User: What is the target?

Reply: It is a bacterial four-helix bundle protein, possibly one domain of a larger chain.

User: The target sequence is: MAQYEHLPIYKLTYDLLIRTMTATKDFPREYKYTLGQKMKDEIIELVVLIYKANSAVDKEQHIAMILERVQVIQLLMRLSHDMKILTRKHYAAIAEMTDSLARQAQGWQKSSGKRKPERDQVAANSGA
The starting nanobody is: QVQLQQSGGGLVQAGGSLRLSCAASGRTSRILAMGWFRQAPGKEREFVGGIVLKLNLITYADSVRGRFTISRDDAKATVYLQMNSLKPEDTAVYYCATLQRISGSPRFQFERIWGQGTQVTVSS

Here is the predicted structure of the unmutated complex.
């Protein structure tokens, strides 16, 4: 079977895609094929990464990419809301879902038995 | 922590052109998006155009599409707004803005930093 389909993170990501399709349906045409399309593409990438992480022996890089993609999605959602093309109601729902998704990915990262290079990673991310 | 310095602007006749610059300094590696907003007298600040840097995704408000162009110079941490075919309706104070990730936040939240603003006046 597709073991990843019963993971909470997969179910949440699928629900996020459906919600985003609904929210972007109302976008003005000039934003639908830029911001709207990009949001959906990024969430589809999350689905692919969840599949890869579940199938991989070494999950660490795939889960790190999941966390990166969630940040991109959050950025696009915030931008859309600031531009007043994503309603406050849709933005609030999507923000809650992406926050939960990030927490689940972080939990998955820990439960995969990974030991730190997290100190070096945090320093690199913060040390620009 | 990030600071924005705007330059450009001024008075120009309808049909003319201006180029605005927005140079970022400080911890610029945290900047995720940069863009332009404008505010005409008595009106709310409105989006003009912006770029999501990692994706090179550029988006324009419908009112400026085809007339305004955004470009970037990553070495200088600078974004440009080329404004062509200017109309009196484009008269406003133009603000550069960024979105950047708040470091150490327990949630993925973004901070917006504004430039000081520059006046663009388009005469008939």
């Amino acid at each position: 079977m597709a073991q990843y389909e019963h993971l909470p993170i997969y179910k949440l990501t699928y629900d996020l895609l459906i919600r985003t399709m609904t929210a972007t349906k109302d976008f003005p045409r000039e934003y639908k094929y830029t911001l709207g399309q990009k949001m959906k593409d990024e969430i589809i990438e999350l689905v692919v990464l969840i599949y890869k992480a579940n199938s991989a022996v070494d999950k660490e890089q795939h889960i790190a990419m999941i966390l990166e993609r969630v940040q991109v999605i959050q950025l696009l959602m915030r931008l859309s809301h600031d531009m007043k093309i994503l309603t406050r109601k849709h933005y609030a729902a999507i923000a809650e879902m992406t926050d939960s998704l990030a927490r689940q990915a972080q939990g998955w990262q820990k439960s995969s038995g990974k030991r730190k290079p997290e100190r070096d990673q945090v320093a690199a991310n913060s040390g620009a | 922590q990030v600071q924005l310095q705007q330059s450009g602007g001024g008075l120009v006749q309808a049909g003319g052109s201006l180029r605005l610059s927005c140079a970022a300094s400080g911890r610029t590696s945290r900047i995720l998006a940069m863009g332009w907003f404008r505010q005409a007298p008595g009106k709310e600040r409105e989006f003009v155009g912006g770029i999501v840097l990692k994706l090179n995704l550029i988006t324009y408000a419908d009112s400026v599409r085809g007339r305004f162009t955004i470009s970037r110079d990553d070495a200088k941490a600078t974004v440009y707004l080329q404004m062509n075919s200017l109309k009196p309706e484009d008269t406003a104070v133009y603000y550069c803005a960024t979105l950047q990730r708040i470091s150490g936040s327990p949630r993925f939240q973004f901070e917006r930093i504004w430039g000081q603003g520059t006046q663009v006046t388009v005469s008939s």
Where does it sit?

Reply: On a helical surface where the target's hydrophobic L35, V72, L75, L76, L79 and M83 lie among polar residues such as K38, E68, Q71, Q74, R78 and D82. Numbering is sequential along each chain, with no antibody scheme. All structures and binding effects here are computed, not measured.

User: Is L32G+A33I, in the binder's CDR1, tolerated without loss of predicted affinity?

Reply: Yes, and predicted affinity even improves, so this becomes the baseline. Binder L32 rests against target L75. Glycine mostly gives that up, while I33 reaches L75 and L79, which alanine hardly does. Binder F47 and T59 also meet L79. Better hydrophobic coverage may explain the gain, but neither mutation can be credited alone.

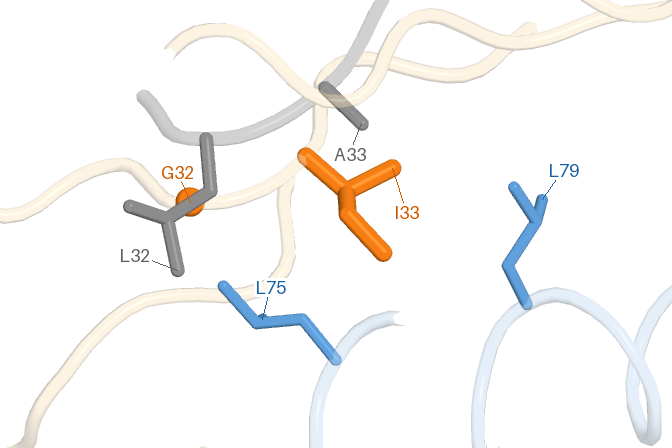
L32G+A33I near target L75 and L79, with old side chains gray, new ones orange and target residues blue. In every panel, a dashed line is a polar contact in that particular model; a bond that most other predictions lack is treated as absent in the text.

User: Does R112W, in CDR3, make the modelled binding better?

Reply: No, it is predicted to bind far worse. Arginine forms a salt bridge with target D82, despite the nearby positive R78. Tryptophan offers D82 only a hydrogen bond, and the binder's F37 and F47 lose touch with that residue. The charge pair probably matters.

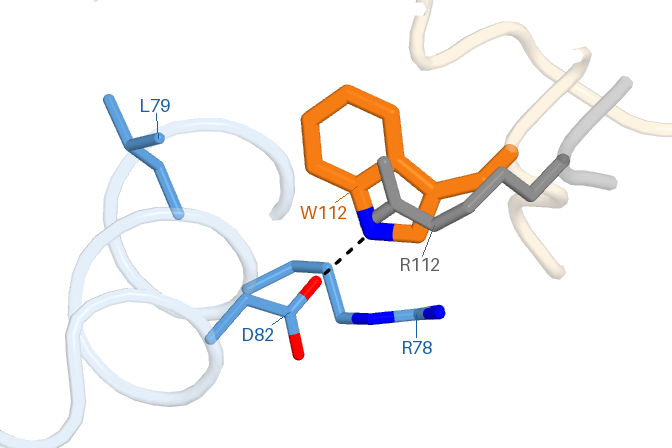
R112W with target R78, L79 and D82.

User: Does R107L, also in CDR3, favour binding or disfavour it?

Reply: Neither, it seems from the prediction, so arginine stays. In the baseline it lies against target L67, whereas leucine only grazes Q106. That contact appears dispensable.

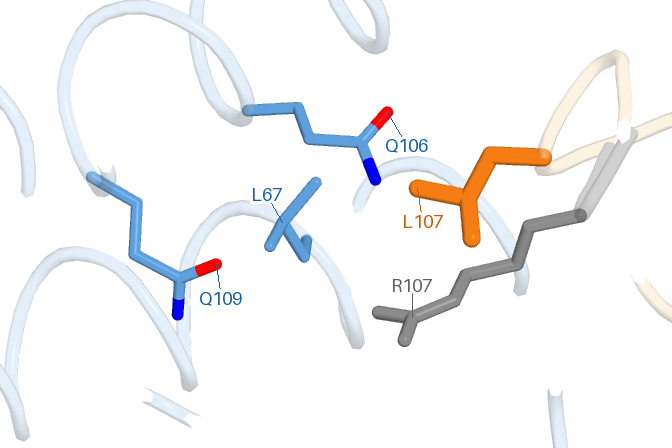
R107L with target L67, Q106 and Q109.

User: Is L55I, in CDR2, tolerated?

Reply: Yes, with better predicted affinity, and it joins the baseline. Both side chains contact target K38, V72 and L76. Nearby, binder K54 gains V72 and L57 gains K38, while contacts elsewhere with D82 and Q71 drop out. Isoleucine branches closer to the backbone and may seat the loop better, though the contacts don't settle this.

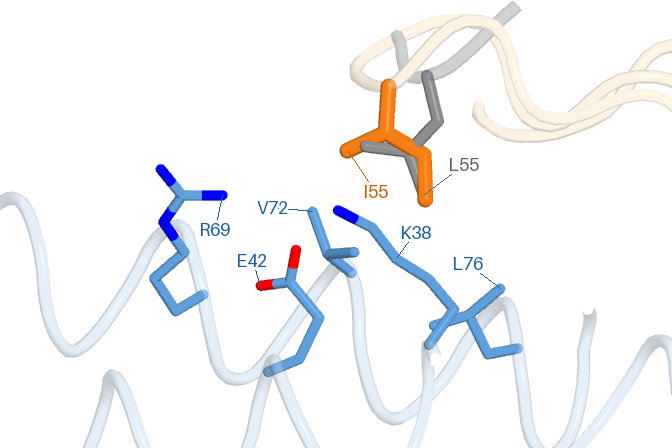
L55I with target K38, V72 and L76.

User: Does L57F, in the same loop, improve binding?

Reply: Yes, predicted binding goes up, and F57 is carried forward. Leucine meets only target K38, whereas phenylalanine spreads across T34, L35, K38 and L76. The ring probably fills hydrophobic space that leucine leaves open.

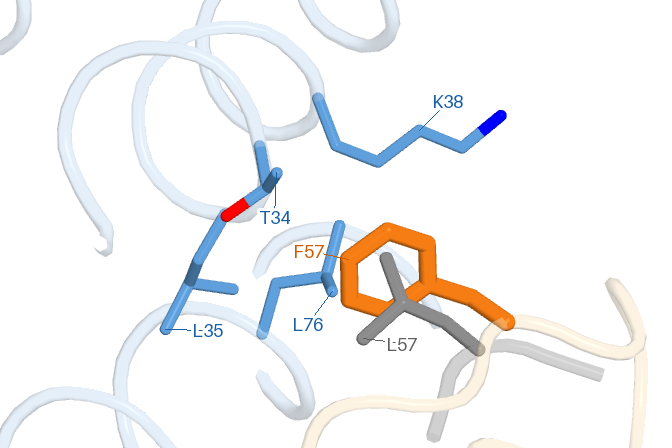
L57F with target T34, L35, K38 and L76.

User: Does F57T favour or disfavour binding?

Reply: It disfavours it in the prediction, so phenylalanine stays. Threonine loses target T34 and only brushes L35, K38 and L76. Being small and partly polar, it likely cannot cover this patch.

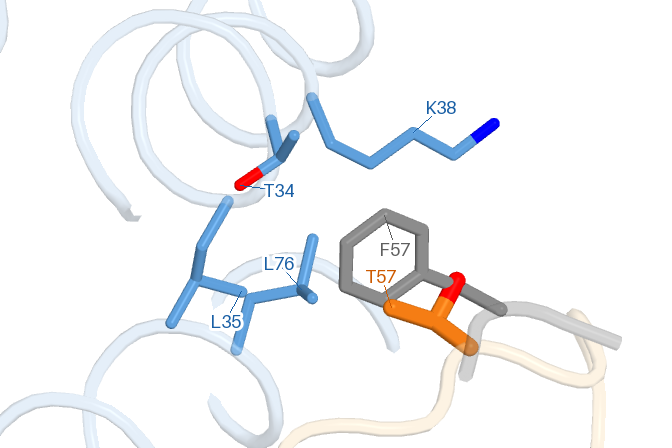
F57T with target T34, L35, K38 and L76.

User: Does predicted affinity hold up with I55F?

Reply: No, it falls sharply, and isoleucine stays. I55 nestles against target K38, V72 and L76, but phenylalanine yields no reliable pose, so its contacts are unknown. The space may suit an aliphatic chain and be too tight for a ring.

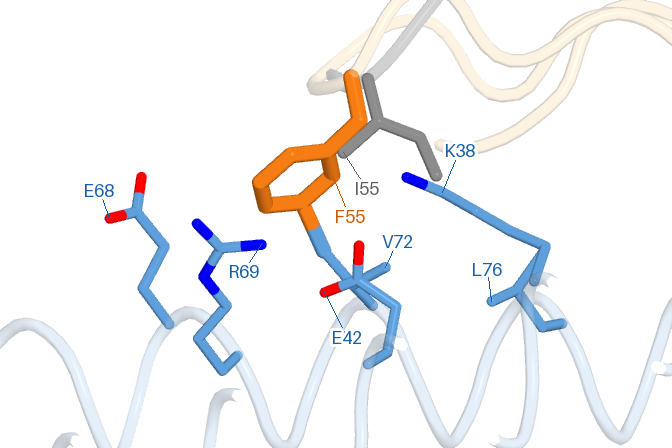
I55F with target K38, V72 and L76.

User: Does R101D, in CDR3, make it bind better?

Reply: No, predicted binding stays about the same, and R101 is kept. Arginine skims target Q71, while aspartate hydrogen-bonds to it. Charge seems unimportant here, and the new bond may merely replace one to water.

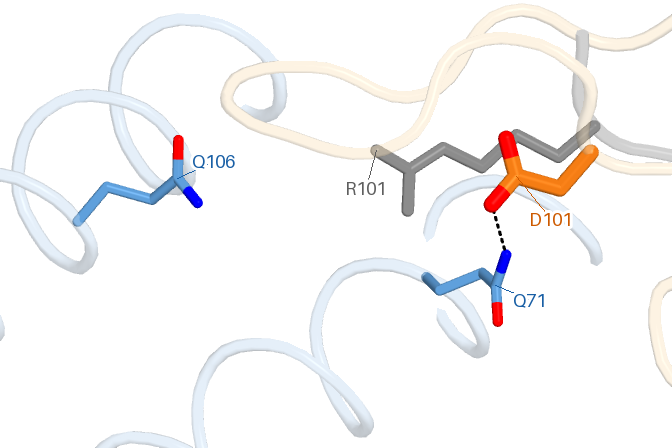
R101D with target Q71 and Q106.

User: Which way does R112S push binding?

Reply: Strongly downward in the prediction, so it is dropped. Short, neutral serine cannot reproduce arginine's salt bridge to target D82, and no dependable pose emerges. Removing the positive charge beside R78 apparently does not compensate.

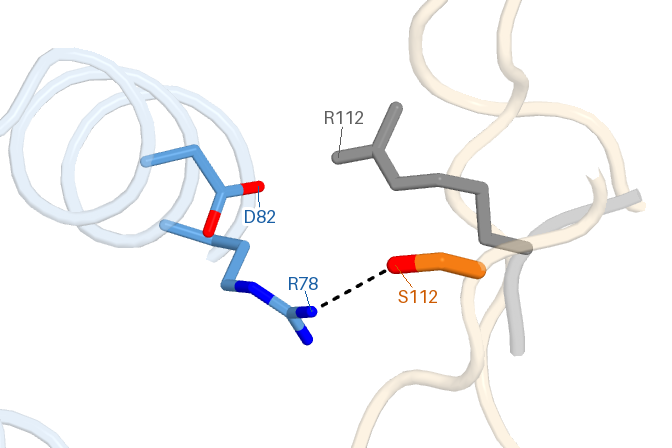
R112S with target R78 and D82.

User: Is K54Y, in CDR2, tolerated?

Reply: No, predicted affinity is lost, and lysine stays. Tyrosine keeps lysine's contact with target V72 and adds packing and a hydrogen bond with E68. The contacts don't explain the loss, though a positive charge near acidic E68 may be worth more.

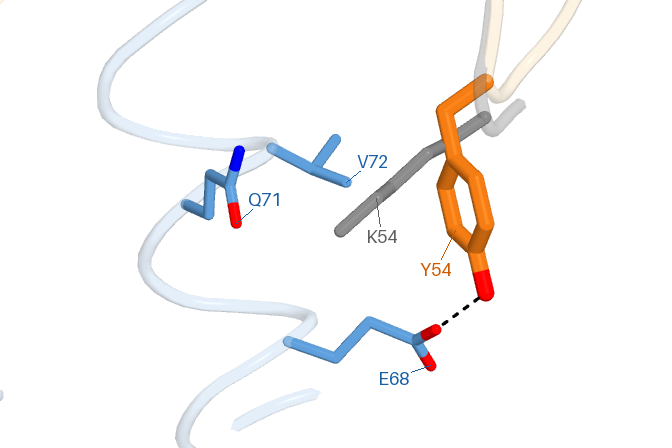
K54Y with target E68, Q71 and V72.

User: Does F108L, in CDR3, raise predicted binding?

Reply: No, it stays about level, and F108 remains. Phenylalanine touches target Q74 and A102. Leucine keeps Q74 and trades A102 for D99, including a backbone hydrogen bond. A ring seems optional here.

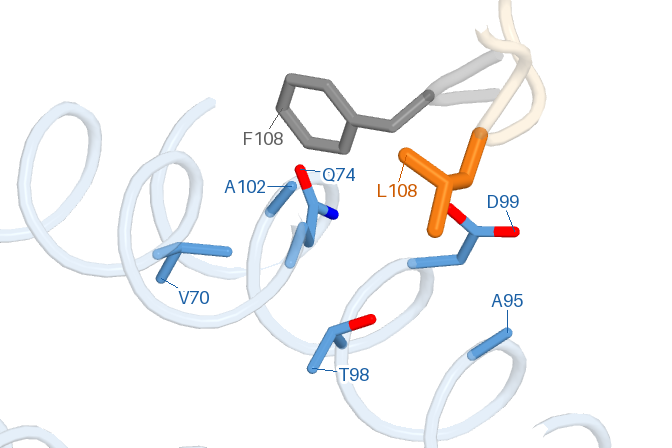
F108L with target Q74, D99 and A102.

User: Does T59Y, in CDR2, help or hinder?

Reply: It greatly hinders predicted binding and is discarded. Threonine sits against target L79 and M83. Tyrosine keeps M83, reaches Y31 and L35 and hydrogen-bonds to T34, but leaves L79. Binder V52 also loses L75, and Y60 loses its backbone hydrogen bond to Y31. The bulk probably displaces its neighbours.

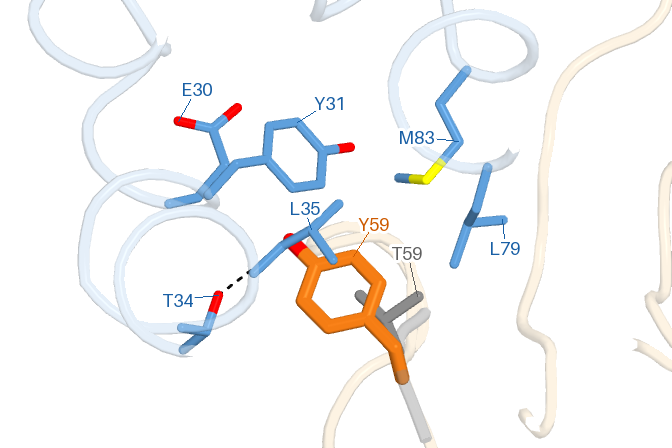
T59Y with target Y31, T34, L35, L79 and M83.

User: Is F110W, in CDR3, tolerated?

Reply: Yes, and computed affinity rises, making this the baseline. Phenylalanine packs against target Q74 and L75. Tryptophan keeps L75, extends to Q71 and hydrogen-bonds to Q74, while binder R101 gains a hydrogen bond to Q71. A broad ring with an NH donor plausibly suits a leucine bordered by glutamines.

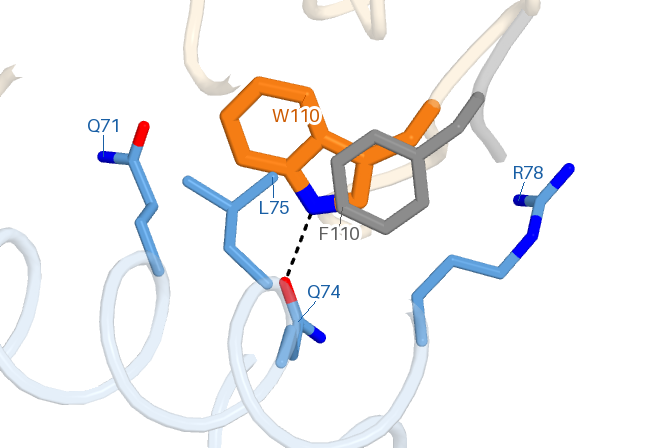
F110W with target Q71, Q74, L75 and R78.

User: Does G32Y+V52E, spanning CDR1 and CDR2, improve binding?

Reply: No, it is predicted to bind worse, and neither mutation is kept. Like glycine, Y32 scarcely reaches the target, brushing Q71 and L75. Position 52 shifts from L75 to V72 and L76, putting a charge against hydrophobic side chains. That could outweigh a new salt bridge between binder R107 and target E96, but the mutations' effects cannot be separated.

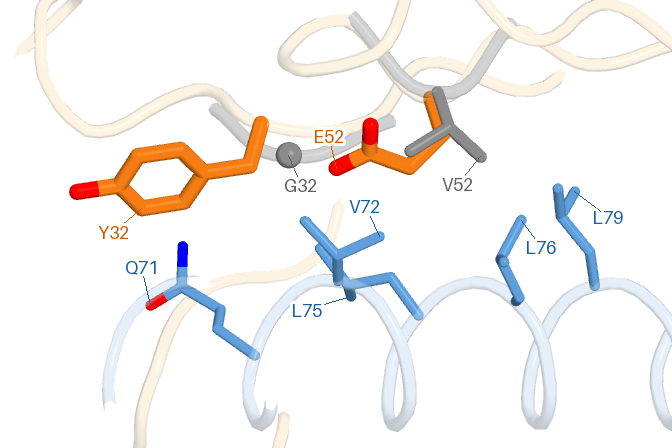
G32Y+V52E with target Q71, V72, L75 and L76.

User: Does G32I favour or disfavour binding?

Reply: It strongly disfavours predicted binding, so glycine stays. Isoleucine settles against target Q71 and L75, which glycine largely leaves alone, but binder V52 loses L75 and R101 loses its hydrogen bond to Q71. With I33 next door, a bulky side chain here may crowd the loops.

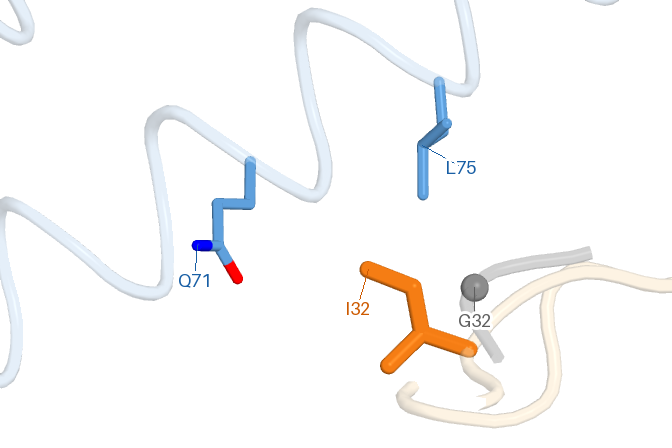
G32I with target Q71 and L75.

User: Is R112E tolerated?

Reply: No, predicted affinity drops steeply, and arginine stays. Glutamate swaps the salt bridge with target D82 for one with R78, and the hydrogen bonds from binder R101 to Q71 and W110 to Q74 disappear. Together with tryptophan and serine, this suggests that pairing with D82 specifically holds CDR3 in place.

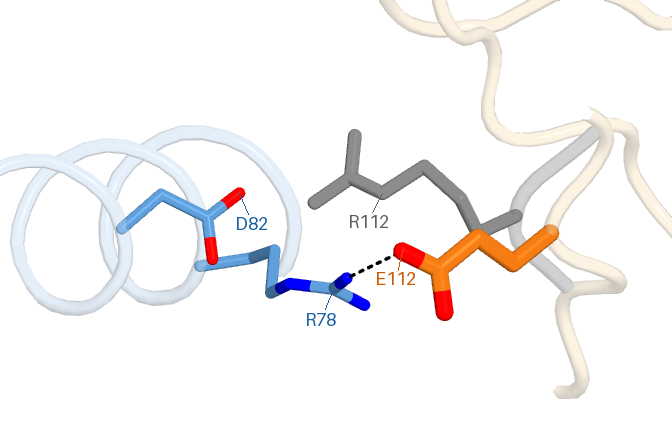
R112E with target R78 and D82.

User: Which design is best overall?

Reply: The one carrying L32G+A33I+L55I+L57F+F110W. It is predicted to bind far better than the start, with a confidently modelled interface.
Its sequence is: QVQLQQSGGGLVQAGGSLRLSCAASGRTSRIGIMGWFRQAPGKEREFVGGIVLKINFITYADSVRGRFTISRDDAKATVYLQMNSLKPEDTAVYYCATLQRISGSPRFQWERIWGQGTQVTVSS

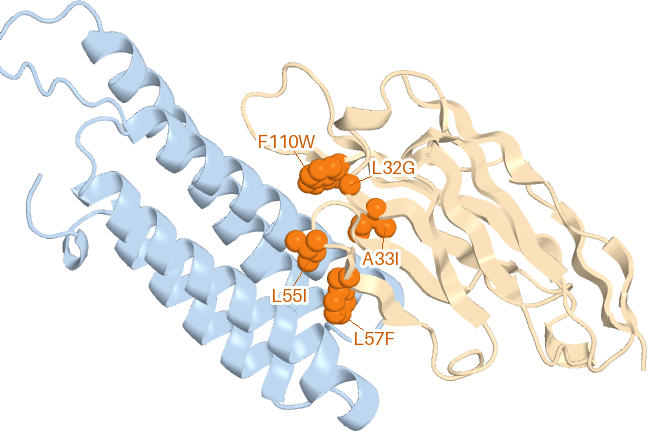
The final complex, with the target pale blue, the binder pale orange and side chains that differ from the start as orange spheres.

User: What does this target want from a binder?

Reply: The predictions favour close hydrophobic coverage of target V72, L75, L76 and L79. On the binder, that means isoleucine at 33 paired with glycine at 32, valine at 52, compact isoleucine at 55, a phenylalanine ring at 57 and small threonine at 59. They also favour tryptophan at 110, bridging L75 and the neighbouring glutamines, lysine at 54 near E68, and arginine at 112 paired with D82. Positions 101, 107 and 108 appear more forgiving.

They argue against replacing R112, shrinking 57, putting tyrosine at 54, or adding bulk at 32, 55 or 59, and more tentatively against a charge at 52. New contacts seem to offer little when they disturb the fit of neighbouring residues.